User: A phenylalanine on a helix of my target, a DUF4258 domain-containing protein from the Patescibacteria group, faces several side chains of a nanobody. How do mutations in the nanobody change this interface?

Target sequence: MAKFIQSANLFEVRSVLGKNIRTTKRYWEFIVKFKHAELENKLPEVLKTIQKAQFVYQDTEHKEIFLYYYKINKHWICAVCRHLSQDGFLVTAYLTAKSKRRGIKVWPKKK

Starting nanobody: QVQLQESGGGLVQAGGSLRLSCAASGNISSFDDMGWYRQAPGKEREFVAAIDYDGNTYYADSVKGRFTISRDNAKNTVYLQMNSLKPEDTAVYYCASEAEGYWGQGTQVTVSS

Backbone model:
């Protein structure tokens, strides 16, 4: 019978939307090695992006996907997270010159 | 809960082939990045191959060209075709959704010289 085995070096932060978002050192290294080498040594900034995002967009095609944006210097970090019922996890992240404008903005909330 | 069940391991001679399967069941929400990892006795678990939601594939240098990862989304199953096996490939192979933190129990692959 298969068992859930929690990976070592778990990182978890509470997002601006109140969702606990996790990742692991091993998965982060996969992202950097194979997907976004520009993020080498930037995991703290990606976690901060989730915690303190200036904008968050919900994807229209995949409603469980949320794009968290935070501007650092002249670039944006986008952290792509999948929300589950109780928590969520980091799917990918990247640097971009512009914030994504597509999808439904869910943060900041309107008063 | 997500459950991952590996199958297809066994004993094979060097140069041979094996095909591993990983069936995912339960509440797997995305089937995002699914992958295979392996661990030989006394060594750390290492990355072997992954396939993401868009179908892009990724391989460790040590297996590139010999192993092929694929996915059948209708069956929630990921496969690892292992060709040209070497004794160095001997390990317990684990299916995982590392992004979600779920791991299977592992299946033994033993490659004799």
């Amino acid at each position: 019978m298969a068992k859930f085995i929690q990976s070592a070096n778990l990182f978890e932060v509470r997002s601006v939307l109140g969702k606990n978002i996790r990742t692991t050192k091993r998965y982060w290294e996969f992202i950097v090695k194979f997907k976004h080498a520009e993020l080498e040594n930037k995991l703290p900034e990606v976690l901060k992006t989730i915690q303190k995002a200036q904008f968050v967009y919900q994807d229209t095609e995949h409603k469980e996907i949320f794009l968290y944006y935070y501007k650092i210097n002249k670039h944006w970090i986008c952290a792509v997270c999948r929300h589950l019922s109780q928590d969520g996890f980091l799917v990918t992240a990247y640097l971009t010159a512009k914030s994504k404008r597509r999808g439904i903005k869910v943060w900041p909330k309107k008063k | 809960q997500v459950q991952l069940q590996e199958s297809g391991g066994g004993l094979v001679q060097a140069g041979g082939s094996l095909r591993l399967s990983c069936a995912a069941s339960g509440n797997i929400s995305s089937f995002d990045d699914m992958g295979w990892y392996r661990q030989a006795p006394g060594k750390e678990r290492e990355f072997v191959a992954a396939i993401d939601y868009d179908g892009n594939t990724y391989y460790a240098d040590s297996v590139k060209g010999r192993f092929t990862i694929s996915r059948d989304n209708a069956k929630n199953t990921v496969y690892l075709q292992m060709n040209s096996l070497k004794p160095e490939d001997t390990a317990v192979y684990y299916c995982a959704s590392e992004a979600e933190g779920y791991w299977g129990q592992g299946t033994q692959v033993t490659v004799s010289s």

Reply: That residue is the target's F30, which lies in a helical stretch with R26, Y27, F34 and K35, near strands carrying R22, T24, R82 and F89. Every structure and outcome here comes from computational prediction, not measurement. Nanobody positions are numbered sequentially, without an antibody numbering scheme.

User: The first step is Y58V/Y102I. In the nanobody, Y58 of CDR2 rests against the target's F30, F34 and K35, and Y102 of CDR3 against the target's F4. What happens?

Reply: The pair is predicted to weaken binding greatly, and no reliable pose emerges. Valine may be too short to cover the two target phenylalanines, but either mutation could be responsible. The starting design stays.

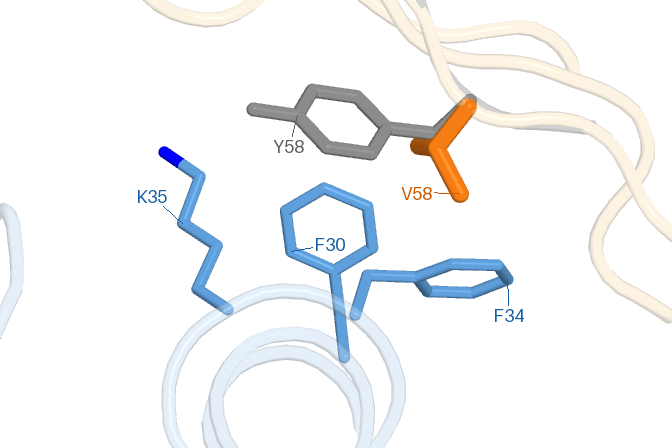
Y58V, laid onto the earlier pose beside target F30, F34 and K35, with the old side chain gray, the new one orange and target residues blue. Only one of the repeated predictions is pictured each time, with dashes for its possible hydrogen bonds; the discussion ignores those that don't recur across predictions.

User: What about E98L in CDR3? The glutamate hydrogen-bonds to the target's T24, lies against R26 and Y27, and forms a salt bridge with R26.

Reply: This is predicted to strengthen binding, and it becomes the best design so far. The pose shifts, and leucine settles against the target's Y27 and F30, while the nanobody's D32 loses its salt bridge to target R82. Burying a nonpolar side chain against two aromatic rings probably outweighs the lost polar contacts.

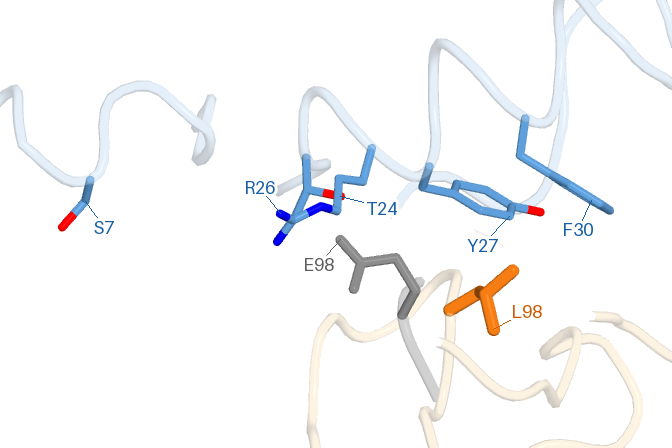
E98L with target T24, R26, Y27 and F30.

User: Next is A50I in CDR2, where alanine sits against the target's F30.

Reply: Isoleucine is predicted to be very harmful and is not kept. It still touches F30, but the nanobody's F47 loses contact with that ring, and its Y58 with target K35, although its D52 now packs against K35. The larger, branched side chain seems to crowd its neighbors.

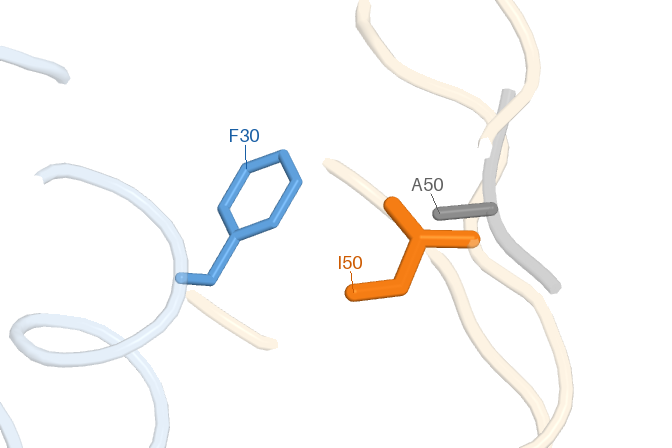
A50I beside target F30.

User: And E100F? This CDR3 glutamate has a backbone hydrogen bond and a salt bridge to the target's R22, and leans on F89.

Reply: Binding is predicted to diminish sharply, so glutamate stays. In a shifted pose, the ring meets the target's R22, L84, G88 and F89, but both polar links to R22 disappear. CDR1 also rearranges, with S29 leaving target R82 and D32 engaging it. The added nonpolar contact apparently cannot pay for the disruption.

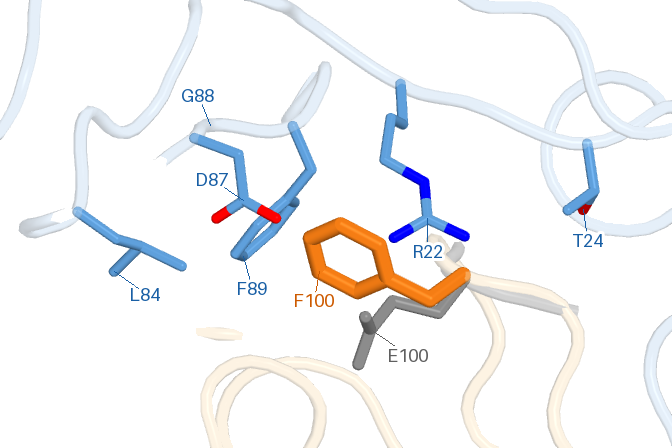
E100F, with the old binder laid onto the new pose, among target R22, L84, G88 and F89.

User: How does E100Y fare, replacing the same glutamate at target R22 and F89?

Reply: It is predicted to weaken binding, though less than phenylalanine, and is dropped. Tyrosine lies against the target's R22, L84 and F89, again with a shifted pose and neither polar link. An acidic side chain may simply suit this arginine better than a ring does.

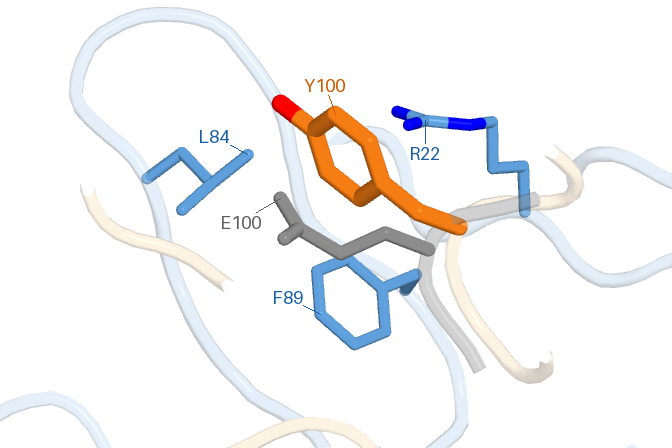
E100Y with target R22, L84 and F89.

User: What does L98F do, where the nanobody's leucine contacts target Y27 and F30?

Reply: The mutation is predicted to be harmful, so leucine remains. Phenylalanine reaches the same two rings, while the nanobody's F31 loses contact with target V91. A rigid ring perhaps fits this space less well than an aliphatic chain.

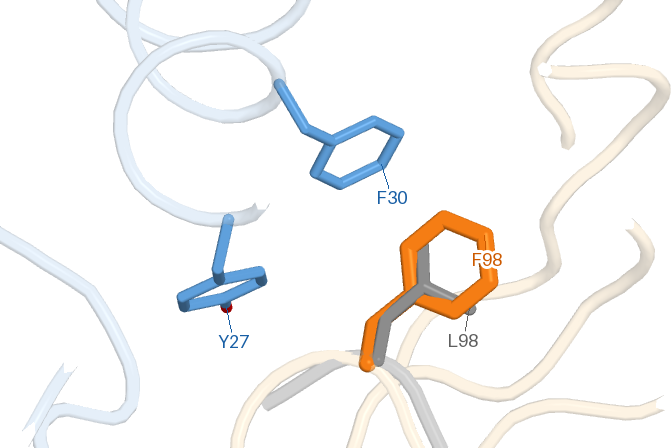
L98F beside target Y27 and F30.

User: Now take F31W/A50V. F31 in CDR1 touches the target's H62, I65 and V91, and A50 touches its F30.

Reply: Together they are predicted to diminish binding substantially, and neither is kept. The pose moves, putting tryptophan against target H62, E64 and R82. Valine still meets target F30, but the nanobody's D33 and F47 no longer do, and its E100 loses the backbone bond to R22. This resembles the crowding suspected with A50I, though tryptophan may share the blame.

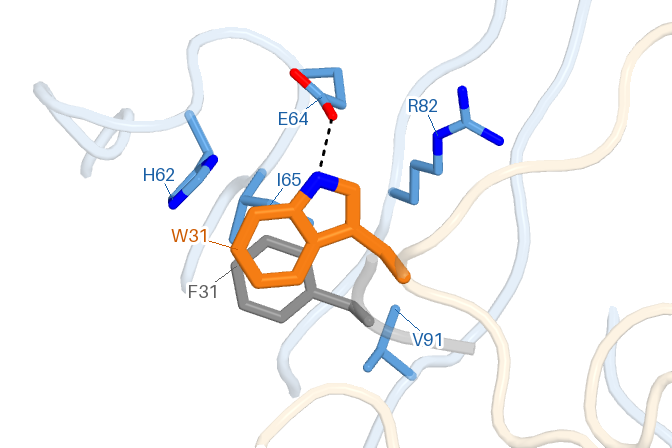
F31W with target H62, E64, I65, R82 and V91.

User: What about S29T in CDR1? The serine rests on the target's R82 and hydrogen-bonds to it.

Reply: Threonine is predicted to be harmless but no improvement, so serine stays. It only grazes target E64 and R82, and the nanobody's F31 comes away from target H62, I65 and V91. These CDR1 contacts therefore seem to contribute little.

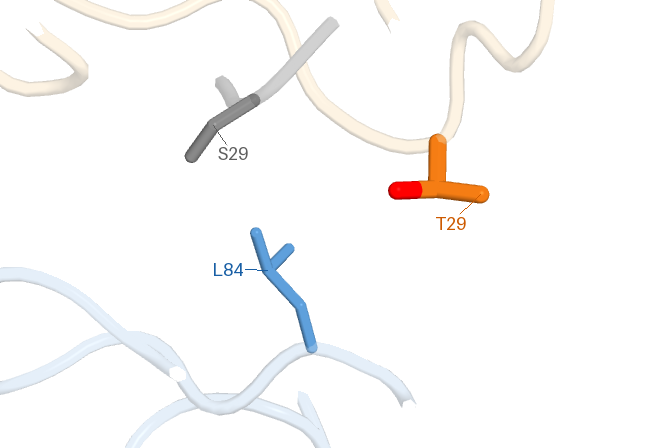
S29T near target L84, with the old binder laid onto the new pose.

User: Then L98M, again replacing the leucine that lies against target Y27 and F30?

Reply: Methionine is predicted to boost binding, giving a new best design so far. It touches the same two residues, so the contacts alone do not explain the gain. Its flexible, unbranched chain and polarizable sulfur may fit the rings more closely.

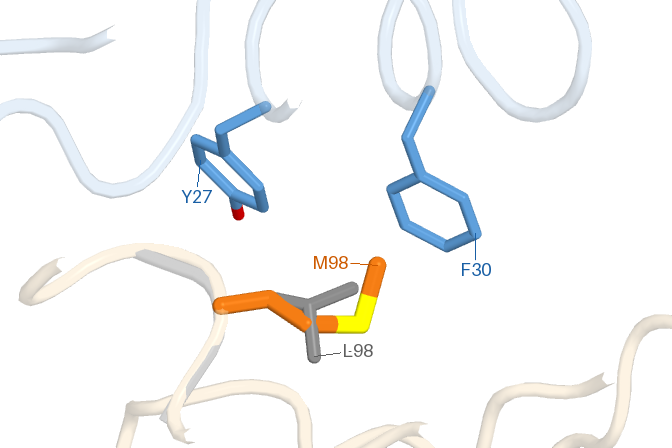
L98M beside target Y27 and F30.

User: How about Y58F? The nanobody's tyrosine covers target F30, F34 and K35.

Reply: Predicted binding is essentially unchanged, and tyrosine is retained. Phenylalanine keeps all three contacts, which suggests that in this pose the ring does the work and the hydroxyl is dispensable.

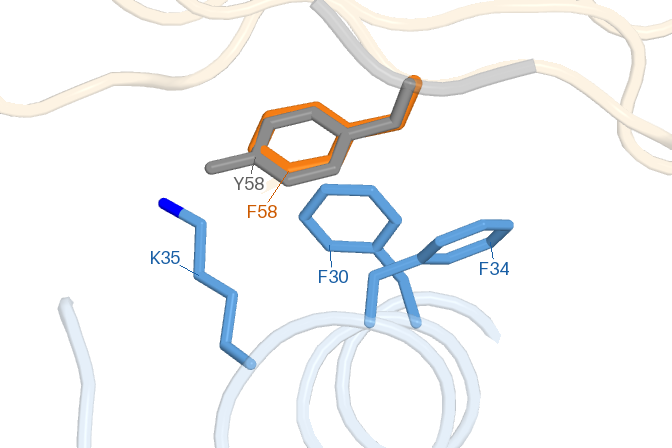
Y58F with target F30, F34 and K35.

User: The next step is E100Y/G101Q in CDR3. At this point E100 has its backbone bond to target R22 and touches F89, while G101 has no consistent partner.

Reply: This combination is predicted to weaken binding and is set aside. Tyrosine keeps the backbone bond and contacts target R22, L84 and F89, while glutamine hydrogen-bonds to target T24. The new contacts do not explain the decline, but it agrees with the result for E100Y alone.

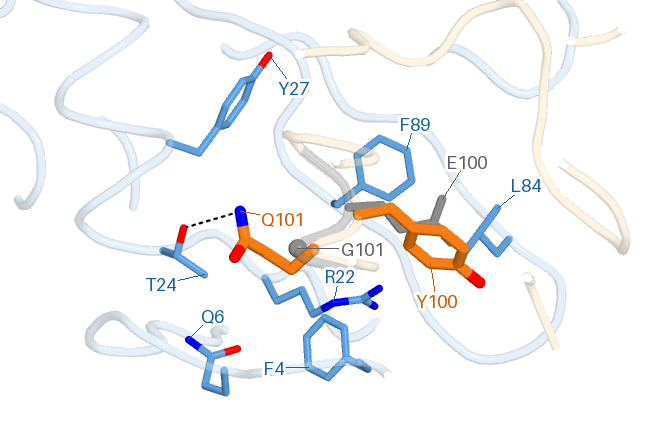
E100Y/G101Q with target R22, T24, L84 and F89.

User: What of F31A/Y102P? The nanobody's F31 now lies against target H62 and I65, and its Y102 just brushes target R22.

Reply: The two are predicted to be very harmful and are discarded. Alanine makes no lasting contact, and proline only skims target F4. The backbone hydrogen bond to target R26 passes from the nanobody's framework R45 to its G101. Since F31's contacts were lost cheaply with S29T, proline distorting the end of CDR3 is a plausible cause, but neither mutation is tested alone.

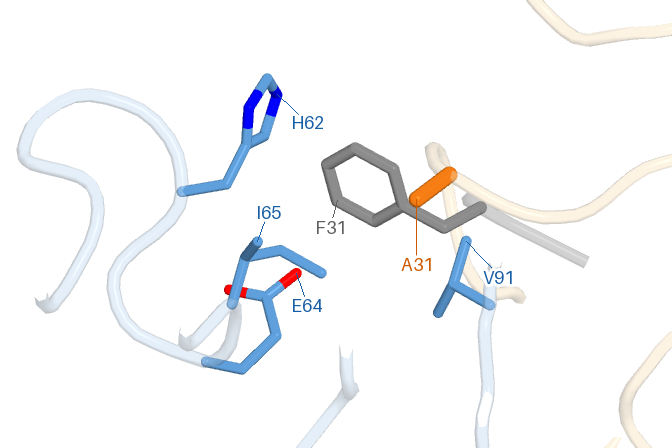
F31A with target H62, E64, I65 and V91.

User: And M98E/E100G? Methionine contacts target Y27 and F30, and glutamate contacts target F89 and, through its backbone, R22.

Reply: A large drop in binding is predicted, so the best design so far stands. E98 touches Y27 but not F30, and G100 keeps the backbone bond but gives up F89. The nanobody's R45 also loses its bond to target R26. CDR3 thus contacts less of the aromatic surface, consistent with the earlier preference for a nonpolar residue at 98, although the two effects cannot be separated.

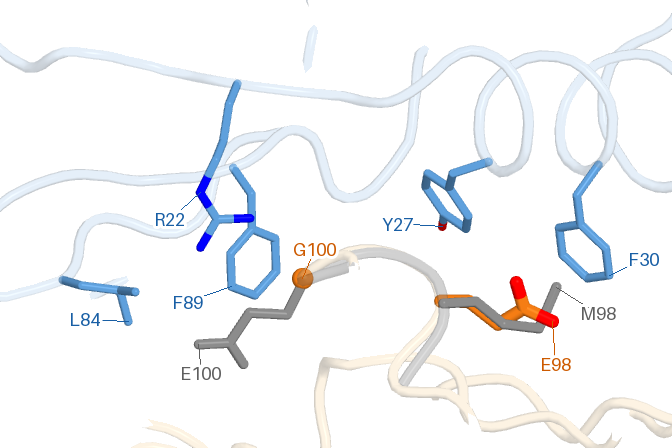
M98E/E100G with target R22, Y27, F30 and F89.

User: Consider Y58D/A99V. The nanobody's Y58 spans target F30, F34 and K35, and A99 in CDR3 nestles against target Y27 and F89.

Reply: These are predicted to weaken binding severely, leaving no trustworthy pose, and are not carried forward. Aspartate would put a charge beside two phenylalanines, and valine might overfill the alanine's space. Either could account for the result.

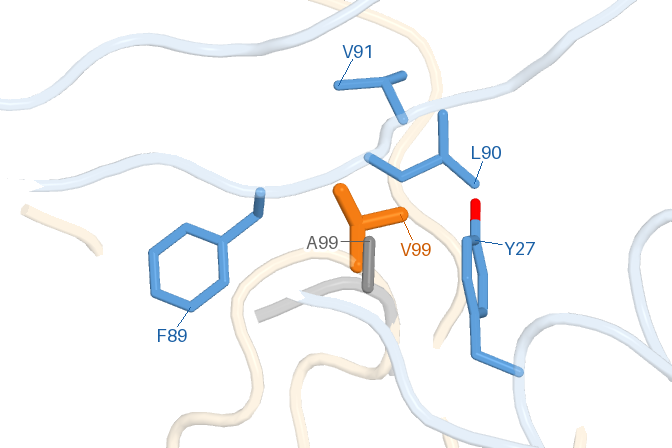
A99V with target Y27, F89, L90 and V91.

User: What happens with D33L/D52Y? D33 in CDR1 touches and hydrogen-bonds to target Y27, and both it and D52 in CDR2 form salt bridges with target K35.

Reply: The pair is predicted to be helpful and becomes the best design so far. In a shifted pose, leucine lies against target F30, while tyrosine only grazes F30 and K35. The nanobody's framework E44 gains a salt bridge to target R26, and its Y58 a hydrogen bond to K35, as its F31 leaves target H62 and I65. Nonpolar cover around F30 may be worth more than the two salt bridges, but the credit belongs to the pair.

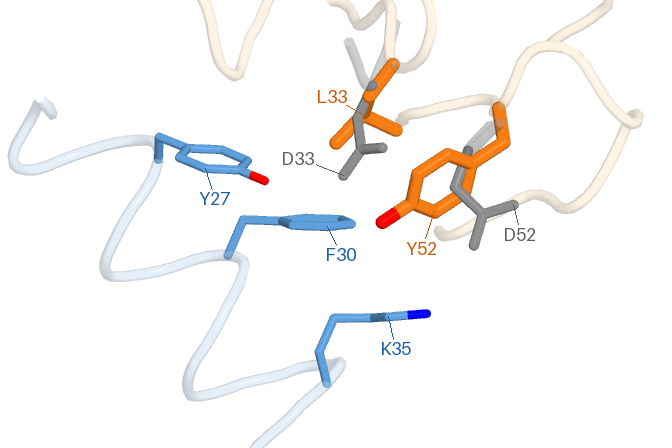
D33L/D52Y with target Y27, F30 and K35.

User: And A50E, replacing the nanobody's alanine against target F30?

Reply: Glutamate is predicted to diminish binding drastically, with no dependable pose, so alanine stays. It probably forces both bulk and charge into a tight, nonpolar spot.

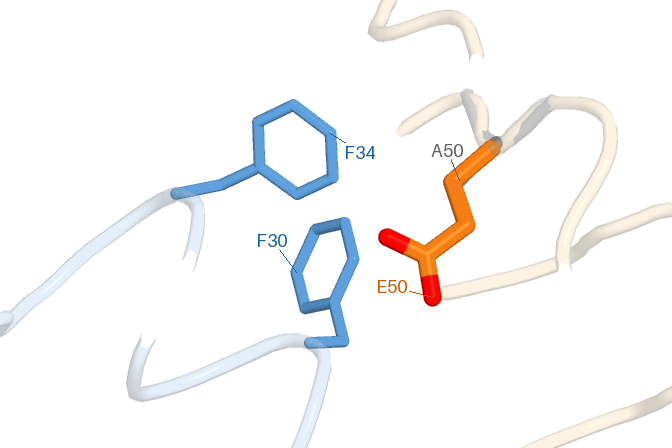
A50E, laid onto the earlier pose beside target F30 and F34.

User: Which design comes out best overall?

Reply: The one carrying D33L/D52Y/E98M. It is predicted to bind far more strongly than the starting nanobody, and its interface is modelled with confidence.

Final sequence: QVQLQESGGGLVQAGGSLRLSCAASGNISSFDLMGWYRQAPGKEREFVAAIYYDGNTYYADSVKGRFTISRDNAKNTVYLQMNSLKPEDTAVYYCASMAEGYWGQGTQVTVSS

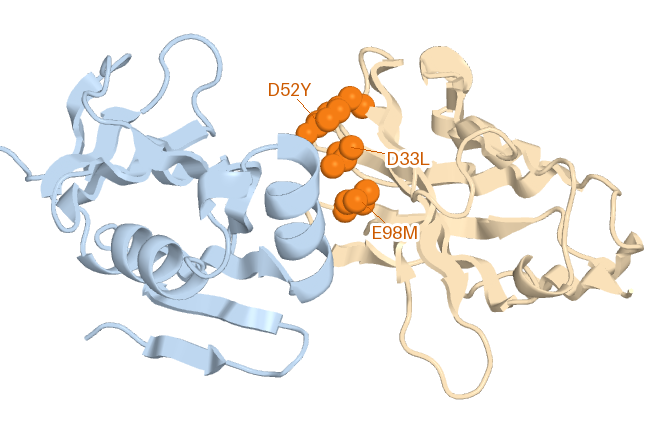
The whole final complex, with the target pale blue, the binder pale orange and side chains that differ from the start as orange spheres.

User: So what does this target want from a binder?

Reply: The predictions favor a close, nonpolar fit around the target's F30, which the nanobody surrounds with L33, F47, A50, Y58 and M98. Position 98 does best with a flexible hydrophobic chain against target Y27 and F30, methionine ahead of leucine. Position 50 favors tiny alanine. Position 58 appears to need a ring across target F30 and F34, though the ring is only ever removed alongside another mutation. Leucine at 33 and tyrosine at 52 are favored as a pair.

At the edge, the predictions favor keeping A99 against target Y27 and F89, and E100 beside target R22 and F89. The framework's Y37, E44 and R45 engage target R26, though none is varied here.

They disfavor bulk or charge at 50, a ring or an acid at 98, and aromatic residues at 100. Salt bridges need not be kept at any cost, since two of the predicted improvements give some up while adding nonpolar contact with the target's F30.